The target is a HIRAN protein from Candidatus Competibacteraceae, possibly just one domain of it, and the binder is a nanobody. The site consists largely of β-strands, with neighbouring loops and short stretches of helix.

Target sequence: MQPTRRLLLQWLPSLPLLGALARPALAQPTPRKLLMNQFRVAGLAYYDAKTVIHRMQAGDPLRLVAEPTNPHDEFAVEIWHGEHKLGYVPRSDNRHLSRLLRQGATLAGEVWEADPDATVWERVRAKIYLIV

Starting nanobody: QVQLQESGGGLVQAGGSLRLSCAASGTTSSVVLTGWYRQAPGKQREWVAGIFSNGLTTYADFVKGRFTISRDNAKNTVFLQMNSLKPEDTAVYYCNRQDPNIRPSRGPWGKGTQVTVSS

The predicted pose of the binder on its target:
């Protein structure tokens, strides 16, 4: 009969806990927003930009909506200012943003520049951030 | 399934303060930004302030420095502390949540909470 092995094992598990007290402290994450992309919003002439352009300000939030059902581009990402659709993330910038959105990453858009006097397709530029 | 309830509006003198509350009756882990819009009579609804899921805040230029947004996760509530109020701050204030998995639509906004600032 070897009851001492069982007693030693019962007491020995407490030693790893004492060793765990010496573990280094984990770095605490600091909230950040990381610039991902900046571009002119695509398709401005076809949607509601004219409704909002005169009250749009730099820093206004822009909402991103993945549109994987788009028959021409599975990576299409819609851009909205409040309830008004502005257009899309341009195809040059949309693949990784679509993938991140669809996998639950937190992306935030904001108006970079809004110029009601520019030509209609150049009126709105956006910045996209990853919120970590 | 999420319902938003605005409260805390009222009548105050210029220079006064109000604290608005936006209580949610549900949860969703996909919400990116909770914040406030306002609409004065005869004007379009405009952005005021918001708080991201990670706690970062953003403010419209016209209210920066006078308003502070905060969140109490235990109560599922976002607050807008409004100081140094001006008559031009008079509006109905609406809470809104942004969820990238839900396409925005022109829908009814809630009743909001009225803020009236007298001179």
């Amino acid at each position: 009969m070897q009851p001492t092995r069982r007693l030693l094992l019962q007491w020995l598990p407490s030693l790893p806990l004492l060793g765990a007290l010496a573990r280094p402290a984990l770095a605490q994450p600091t909230p950040r927003k990381l610039l991902m992309n900046q571009f002119r919003v695509a398709g401005l002439a076809y949607y509601d930009a004219k409704t909002v352009i005169h009250r749009m300000q730099a820093g206004d939030p822009l909402r991103l909506v993945a549109e994987p059902t788009n028959p021409h581009d599975e990576f299409a990402v819609e851009i909205w200012h409040g309830e008004h659709k502005l257009g899309y993330v341009p195809r040059s910038d949309n693949r990784h943003l679509s993938r991140l959105l669809r996998q639950g990453a937190t992306l935030a858009g904001e108006v970079w520049e809004a110029d009601p006097d520019a030509t209609v397709w150049e009126r709105v530029r956006a910045k996209i951030y990853l919120i970590v | 399934q999420v319902q938003l309830q605005e409260s805390g509006g009222g009548l105050v003198q210029a220079g006064g303060s109000l604290r608005l509350s936006c209580a949610a009756s549900g949860t969703t882990s996909s919400v990116v930004l909770t914040g406030w819009y306002r609409q004065a009579p005869g004007k379009q609804r405009e952005w005021v302030a918001g708080i991201f899921s990670n706690g970062l805040t953003t403010y419209a230029d016209f209210v920066k420095g006078r308003f502070t947004i905060s969140r109490d996760n235990a109560k599922n509530t976002v607050f807008l502390q409004m100081n140094s109020l001006k008559p031009e701050d008079t509006a109905v204030y609406y809470c809104n949540r942004q969820d990238p998995n839900i396409r925005p639509s022109r829908g009814p906004w809630g009743k909001g909470t009225q803020v009236t600032v007298s001179s």

Residues are numbered sequentially along each chain, not by an antibody scheme. No experiment backs the structures or outcomes here; both are computed predictions.

At the start, the binder's CDR1 meets target Pro61 and Thr106. CDR2 covers target Pro31 to Lys33, Ala108, Ile131 and Val132, while CDR3 lies along Arg63, Val65, Glu78 and Trp80. The framework reaches target Arg55, Pro61 and Glu83. Each round edits the current lead and is judged against it.

## Round 1: Position 58

What does T58I do in CDR2? It is predicted to diminish binding sharply. Binder Thr58 only grazes target Gly59, yet with isoleucine the complex cannot be modelled reliably. So faint a contact does not explain the loss, though the threonine hydroxyl may matter to the nanobody itself. The starting design remains the current lead.

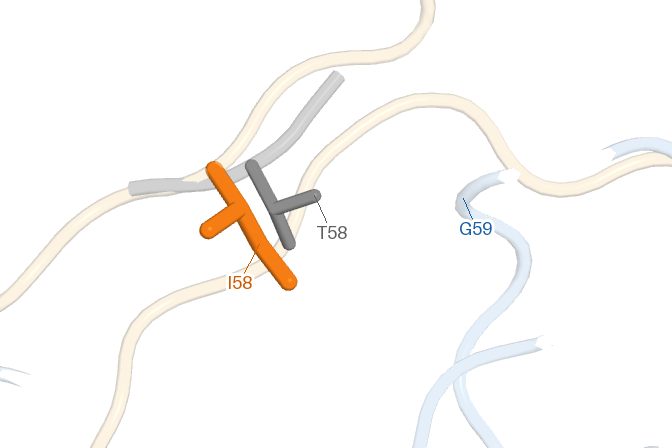
T58I near target Gly59, with the old side chain in gray, the new one in orange and target residues in blue. These views use one predicted model apiece and draw its polar contacts as dashes; a bond that most other predictions lack is treated as absent in the text.

## Round 2: Positions 33 and 102

How does L33F + I102V fare? The pair is expected to help, and both edits are carried forward. In CDR1, Phe33 rests on target Pro61 as leucine did. In CDR3, Val102 keeps the backbone hydrogen bond to target Arg63. Binder Arg103 takes over the contact with target Val65 from Pro104, which now reaches target Gly82. These small shifts give no clear explanation, and neither edit can be credited alone.

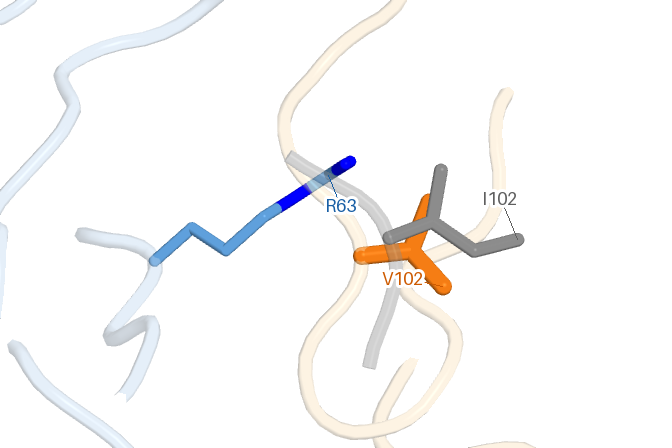
I102V beside target Arg63.

## Round 3: Position 52

What follows from F52Y, which adds a hydroxyl in CDR2? It is predicted to boost binding and joins the current lead. Tyrosine covers target Ala108 and Ile131 just as phenylalanine did, so the ring still suits this hydrophobic patch. The contacts leave the gain unexplained: the hydroxyl shows no partner, and CDR3 even loses some packing against target Val65, Trp80 and Gly82.

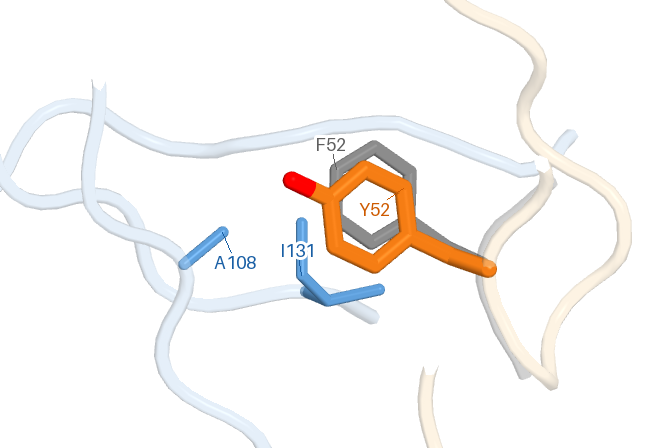
F52Y with target Ala108 and Ile131.

## Round 4: Position 103

What is the effect of R103T in CDR3? It is expected to hurt and is dropped. Binder Arg103 forms a salt bridge with target Glu78, whereas threonine holds no lasting contact. A short, neutral side chain presumably lacks both the reach and the charge to pair with that carboxylate.

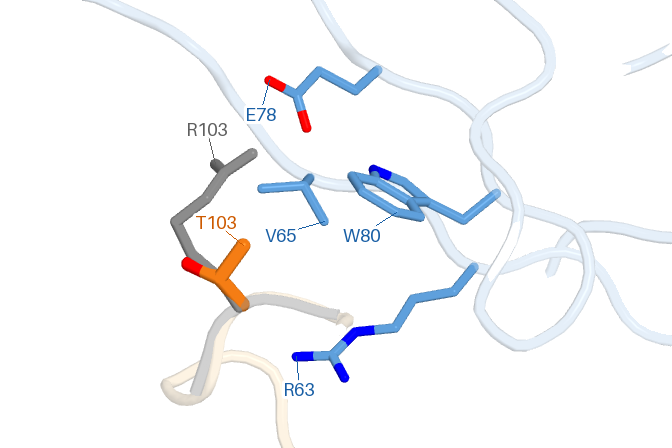
R103T with target Arg63, Val65, Glu78 and Trp80.

## Round 5: Position 104

And P104L, one residue further along? The variant scores far below the current lead. Binder Pro104 nestles against target Arg63, Val65 and Trp80, but leucine merely brushes Arg63. Binder Asp99 also loses its backbone hydrogen bond to Arg63. Since leucine is hydrophobic too, proline's compact ring and its restraint on the loop are probably what count.

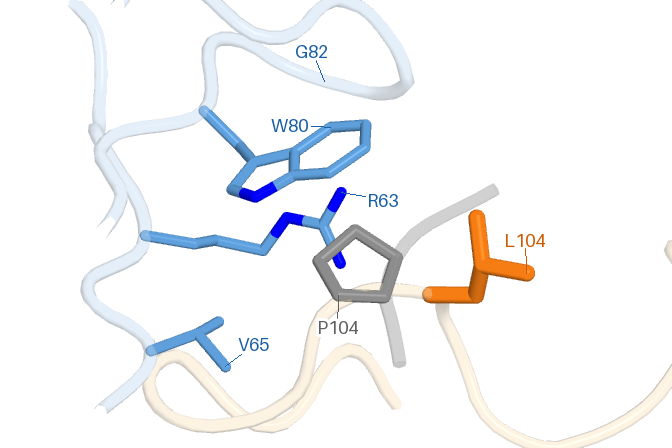
P104L with target Arg63, Val65, Trp80 and Gly82.

## Round 6: Positions 99 and 102

How does CDR3 respond to D99N + V102A? The pair is predicted to be tolerated, with no real gain, and is not kept. Both positions still bond to target Arg63 through their backbones, which may be why these side chains can change. New hydrogen bonds link binder Gln98 to target Arg63, and binder Pro100 and Asn101 to the backbone of target Leu64, without improving the outcome.

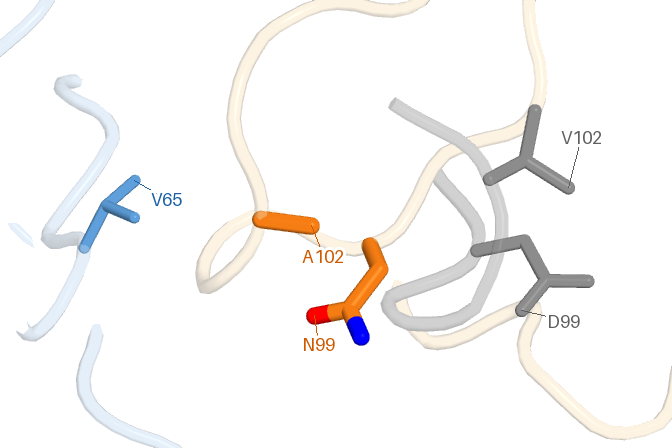
D99N + V102A near target Val65, with the old binder laid onto the new pose.

## Round 7: Position 56

What does L56V do in CDR2? It scores level with the current lead, which keeps its leucine. Binder Leu56 lies across target Pro31, Arg32 and Lys33, where a proline ring and the hydrocarbon stems of basic residues can offer nonpolar surface. Valine gives up Lys33 but holds the other two, which appears to be enough.

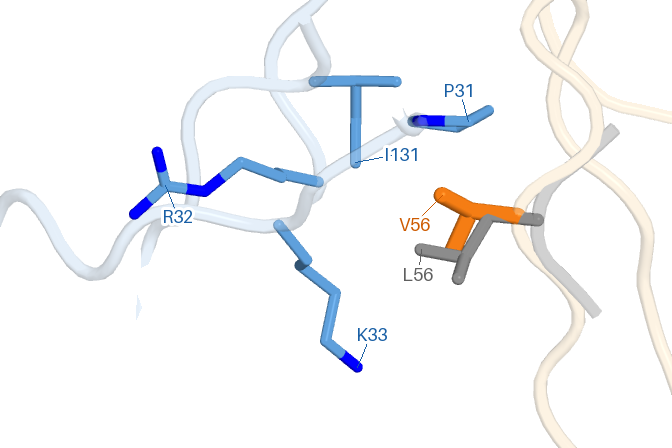
L56V with target Pro31, Arg32, Lys33 and Ile131.

## Round 8: Positions 56 and 102

What about L56G + V102A? This pair is expected to reduce affinity greatly and is discarded. Binder Gly56 only skims target Pro31, and Ala102 loses the backbone bond to target Arg63. The extra CDR3 hydrogen bonds of round 6 return, but binder Phe33, Arg45 and Trp47 lose contacts with target Pro61, Glu83 and Asp60, respectively. V102A was tolerated alongside D99N, so removing the side chain at 56 is the likelier cause, though it is not tested alone.

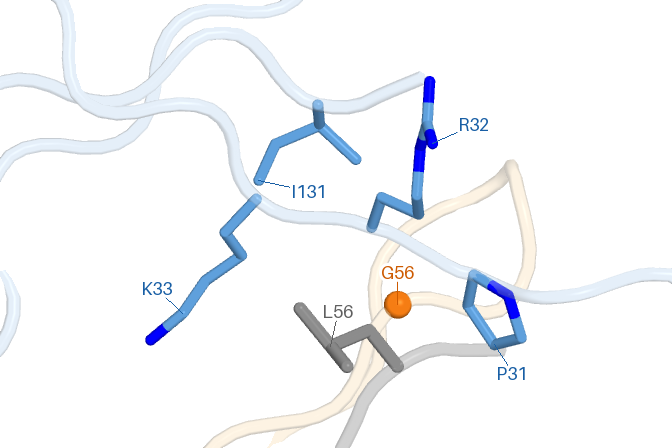
L56G with target Pro31, Arg32, Lys33 and Ile131.

## Round 9: Positions 52, 55, 56 and 102

Where does Y52R + G55D + L56D + V102F lead? It is predicted to be severely damaging, and no trustworthy binding arrangement emerges. In the current lead, Tyr52 covers target Ala108 and Ile131, Gly55 grazes Pro31, Leu56 spans Pro31 to Lys33, and Val102 bonds to Arg63. Three new charges in CDR2 plausibly spoil its nonpolar packing, even with basic target residues nearby, but the bulky Phe102 could also contribute.

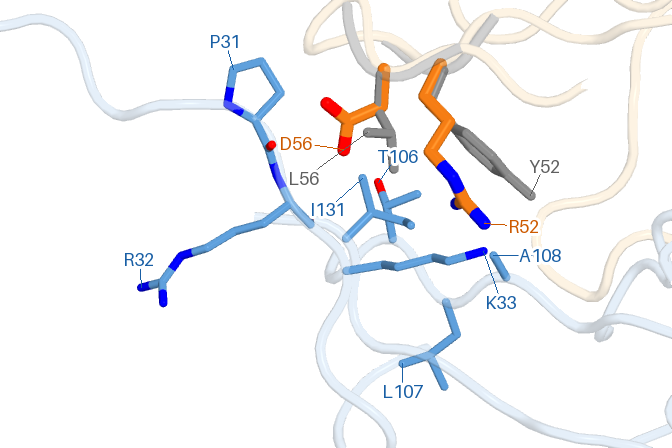
Y52R + L56D near target Pro31, Lys33, Ala108 and Ile131, with the variant laid onto the earlier design's pose.

## Round 10: Positions 53 and 102 to 104

How does S53H + V102F + R103H + P104D compare? It scores far below the current lead. The binder shifts on the target and finds new contacts: His53 with target Thr106 and Ile131, Phe102 with Leu101 and Thr106, and Arg106 with Trp80. Binder Asp104 forms a salt bridge with target Arg63. Gone, however, are the bridge to target Glu78, the proline's packing, and the backbone bonds from binder positions 99 and 102 to Arg63. The new contacts apparently cannot replace that set.

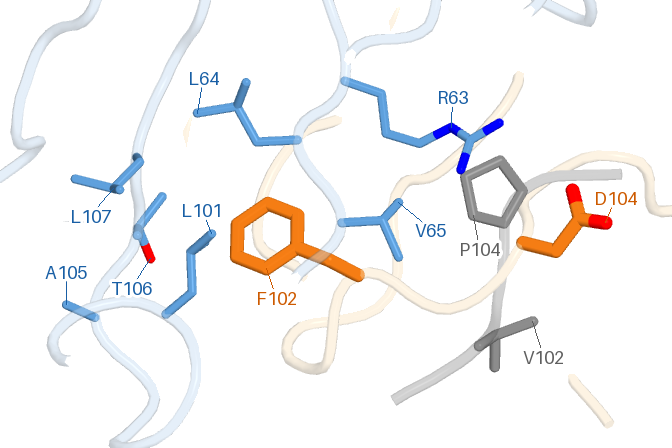
V102F + P104D near target Arg63, Leu101 and Thr106, with the old binder laid onto the new pose.

## Round 11: Position 54

What happens with N54G in CDR2? It is predicted to diminish binding and is set aside. Binder Asn54 fits against target Pro31, Ile131 and Val132 and hydrogen-bonds to the Val132 backbone. Glycine retains only a faint touch on Pro31. The small amide seems valuable because it both fills this space and satisfies a polar backbone group.

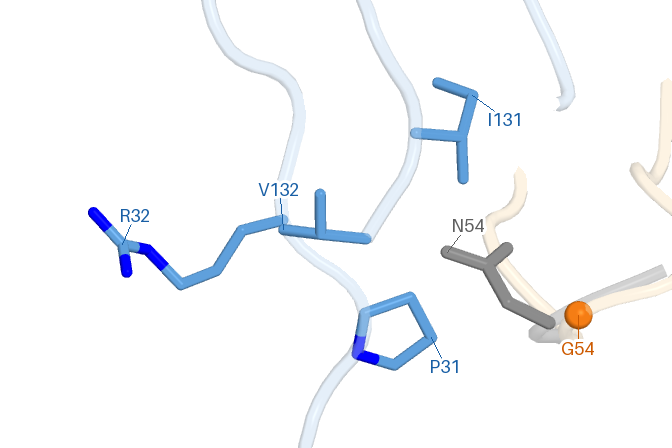
N54G with target Pro31, Arg32, Ile131 and Val132.

## Round 12: Positions 32, 33, 52 and 106

What comes of V32I + F33Y + Y52F + R106G? The combination is expected to hurt. Binder Ile32 keeps valine's contact with target Thr106, and Phe52 stays on Ala108 and Ile131, but Tyr33 largely lets go of Pro61. Binder Gly106 grazes target Glu83, where arginine had no stable partner. New contacts from binder Asn101 to target Ala66 and from Arg103 to Trp80 do not compensate. Undoing round 3 and loosening the hold on Pro61 are both plausible causes.

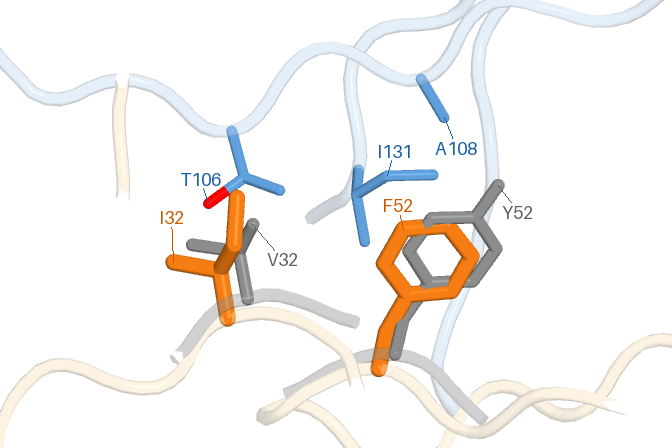
V32I + Y52F with target Thr106, Ala108 and Ile131.

## Round 13: Positions 99 and 104

How does D99E + P104S fare in CDR3? It is expected to reduce affinity, so the current lead stands. Binder Glu99 lacks aspartate's backbone bond to target Arg63. Ser104 hardly reaches Arg63 and gives up proline's contacts with target Val65 and Trp80. Binder Asn101 does gain a bond to the backbone of target Ala66. The result echoes round 5 and suggests that proline matters, although D99E may share the blame.

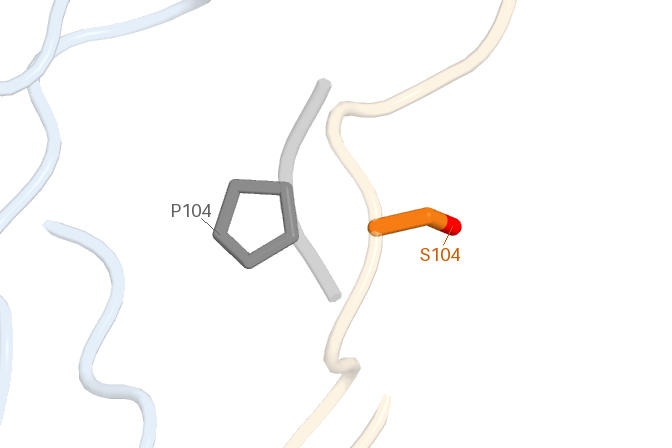
P104S, with the old binder laid onto the new pose and no target residue close enough to draw.

## Round 14: Position 56

What does an aromatic ring do here, in L56Y? The variant scores below the current lead. Binder Tyr56 keeps target Pro31 and Lys33 but trades Arg32 for Ile131, and the nearby binder Asn54 stops packing against target Val132. Given that valine is tolerated, the larger ring may be disturbing a corner better suited to a modest aliphatic side chain.

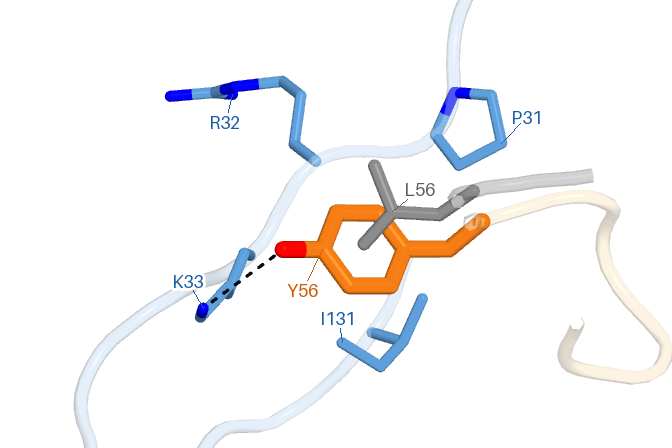
L56Y with target Pro31, Arg32, Lys33 and Ile131.

## Round 15: Positions 30, 33, 56 and 100

What is the result of S30N + F33L + L56I + P100A? It is predicted to be advantageous, and all four edits enter the current lead. Binder Ile56 preserves leucine's contacts with target Pro31, Arg32 and Lys33, and the restored Leu33 sits on Pro61 as phenylalanine did. Asn30, in place of an unengaged serine, brushes target Gly104, while Ala100 grazes Ala105 instead of Arg63.

Other changes lie at unedited positions. Binder Tyr52 now hydrogen-bonds to target Glu110 and leans on Lys33, and Val32 reaches Ala108, although Asp99 loses its bond to Arg63. Better seating of CDR1 and CDR2 may explain the gain, but no single edit can claim it.

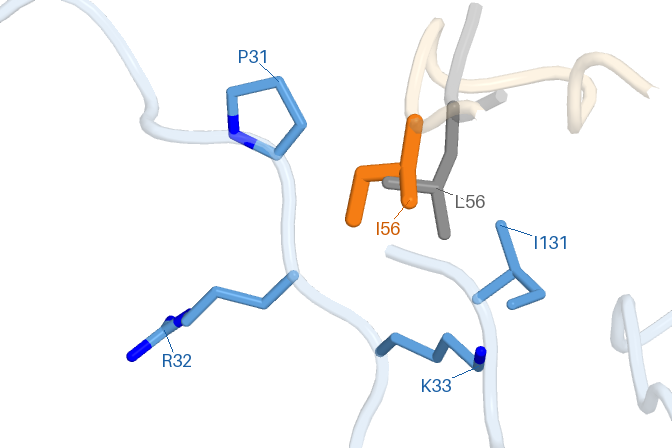
L56I with target Pro31, Arg32, Lys33 and Ile131.

## Round 16: Positions 52 and 54

How does CDR2 take Y52V + N54Y? The pair is expected to reduce affinity drastically, and its placement on the target is uncertain. Valine has neither Tyr52's ring for target Lys33, Ala108 and Ile131 nor its hydroxyl for Glu110. Tyrosine at 54 is probably too large to reproduce asparagine's bonds to the backbone of target Arg32 and Val132. Either change could be responsible, and neither is kept.

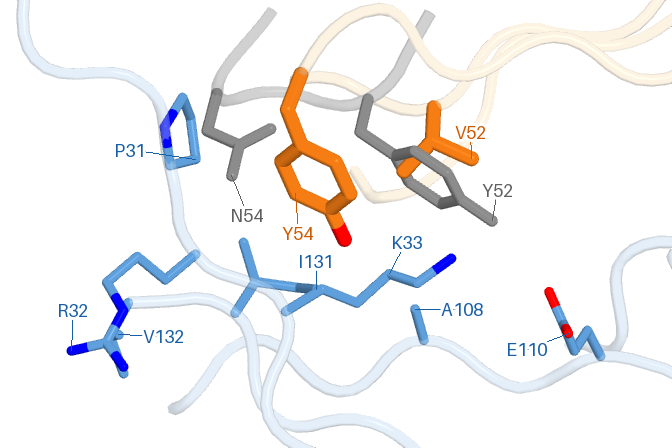
Y52V + N54Y with target Arg32, Ala108, Glu110, Ile131 and Val132.

## Round 17: Positions 56, 97, 102 and 104

What does I56T + R97E + V102L + P104F bring? It is predicted to be highly damaging, with no dependable model of the complex. In the current lead, Ile56 covers target Pro31 to Lys33, Arg97 and Val102 bond through their backbones to Arg63, and Pro104 touches Arg63, Trp80, Gly82 and Glu83. Losing the proline is a suspect, given round 5, but the charge reversal and the other two edits cannot be separated from it.

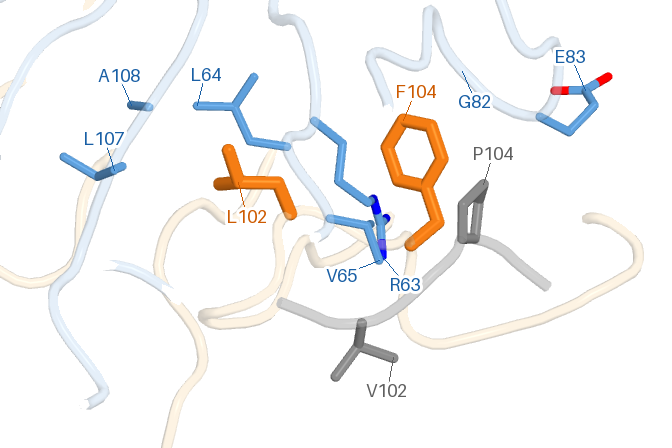
V102L + P104F near target Arg63, Val65, Gly82 and Glu83, with the variant laid onto the earlier design's pose.

## What this target wants

The best design overall comes from round 15. It carries S30N + F52Y + L56I + P100A + I102V, scores far above the start and has a confidently predicted interface.

Final nanobody: QVQLQESGGGLVQAGGSLRLSCAASGTTSNVVLTGWYRQAPGKQREWVAGIYSNGITTYADFVKGRFTISRDNAKNTVFLQMNSLKPEDTAVYYCNRQDANVRPSRGPWGKGTQVTVSS

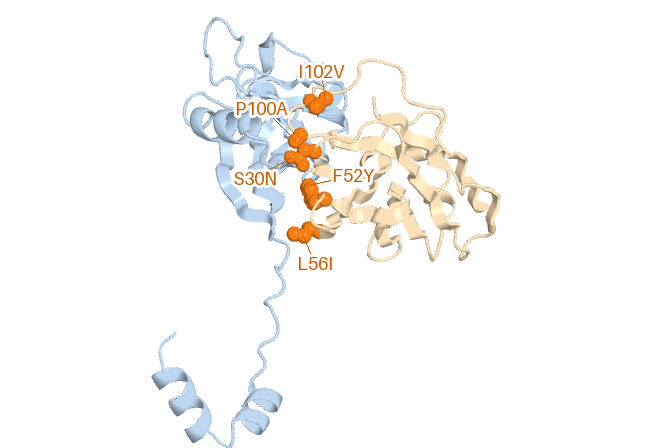
The final complex, with the target in pale blue, the binder in pale orange and side chains that differ from the start as orange spheres.

In CDR2, the predictions favor tyrosine at 52, with its ring on target Ala108 and Ile131 and its hydroxyl available to Glu110. They favor asparagine at 54 for the backbone of target Arg32 and Val132, and leucine, isoleucine or valine at 56 against the stretch around target Pro31. Threonine is preferred to isoleucine at 58, for unclear reasons.

In CDR3, they favor arginine at 103 opposite target Glu78 and proline at 104 against Arg63 and Trp80. Position 102 bonds to target Arg63 through its backbone, and valine is the best-supported choice there. In CDR1, Val32 and a leucine or phenylalanine at 33 supply nonpolar contact with target Thr106 and Pro61. The framework's Gln44, Arg45, Trp47 and Trp109 meet target Arg55, Pro61 and Glu83 but are never varied.

The predictions argue against replacing Pro104, giving up the charge at 103, and putting glycine or tyrosine at 54 or 56. Variants with several new charges in CDR2 or a larger residue than valine newly placed at 102 also fare poorly, though only in combination with other edits. Extra hydrogen bonds alone are not expected to enhance affinity when the central packing contacts are lost.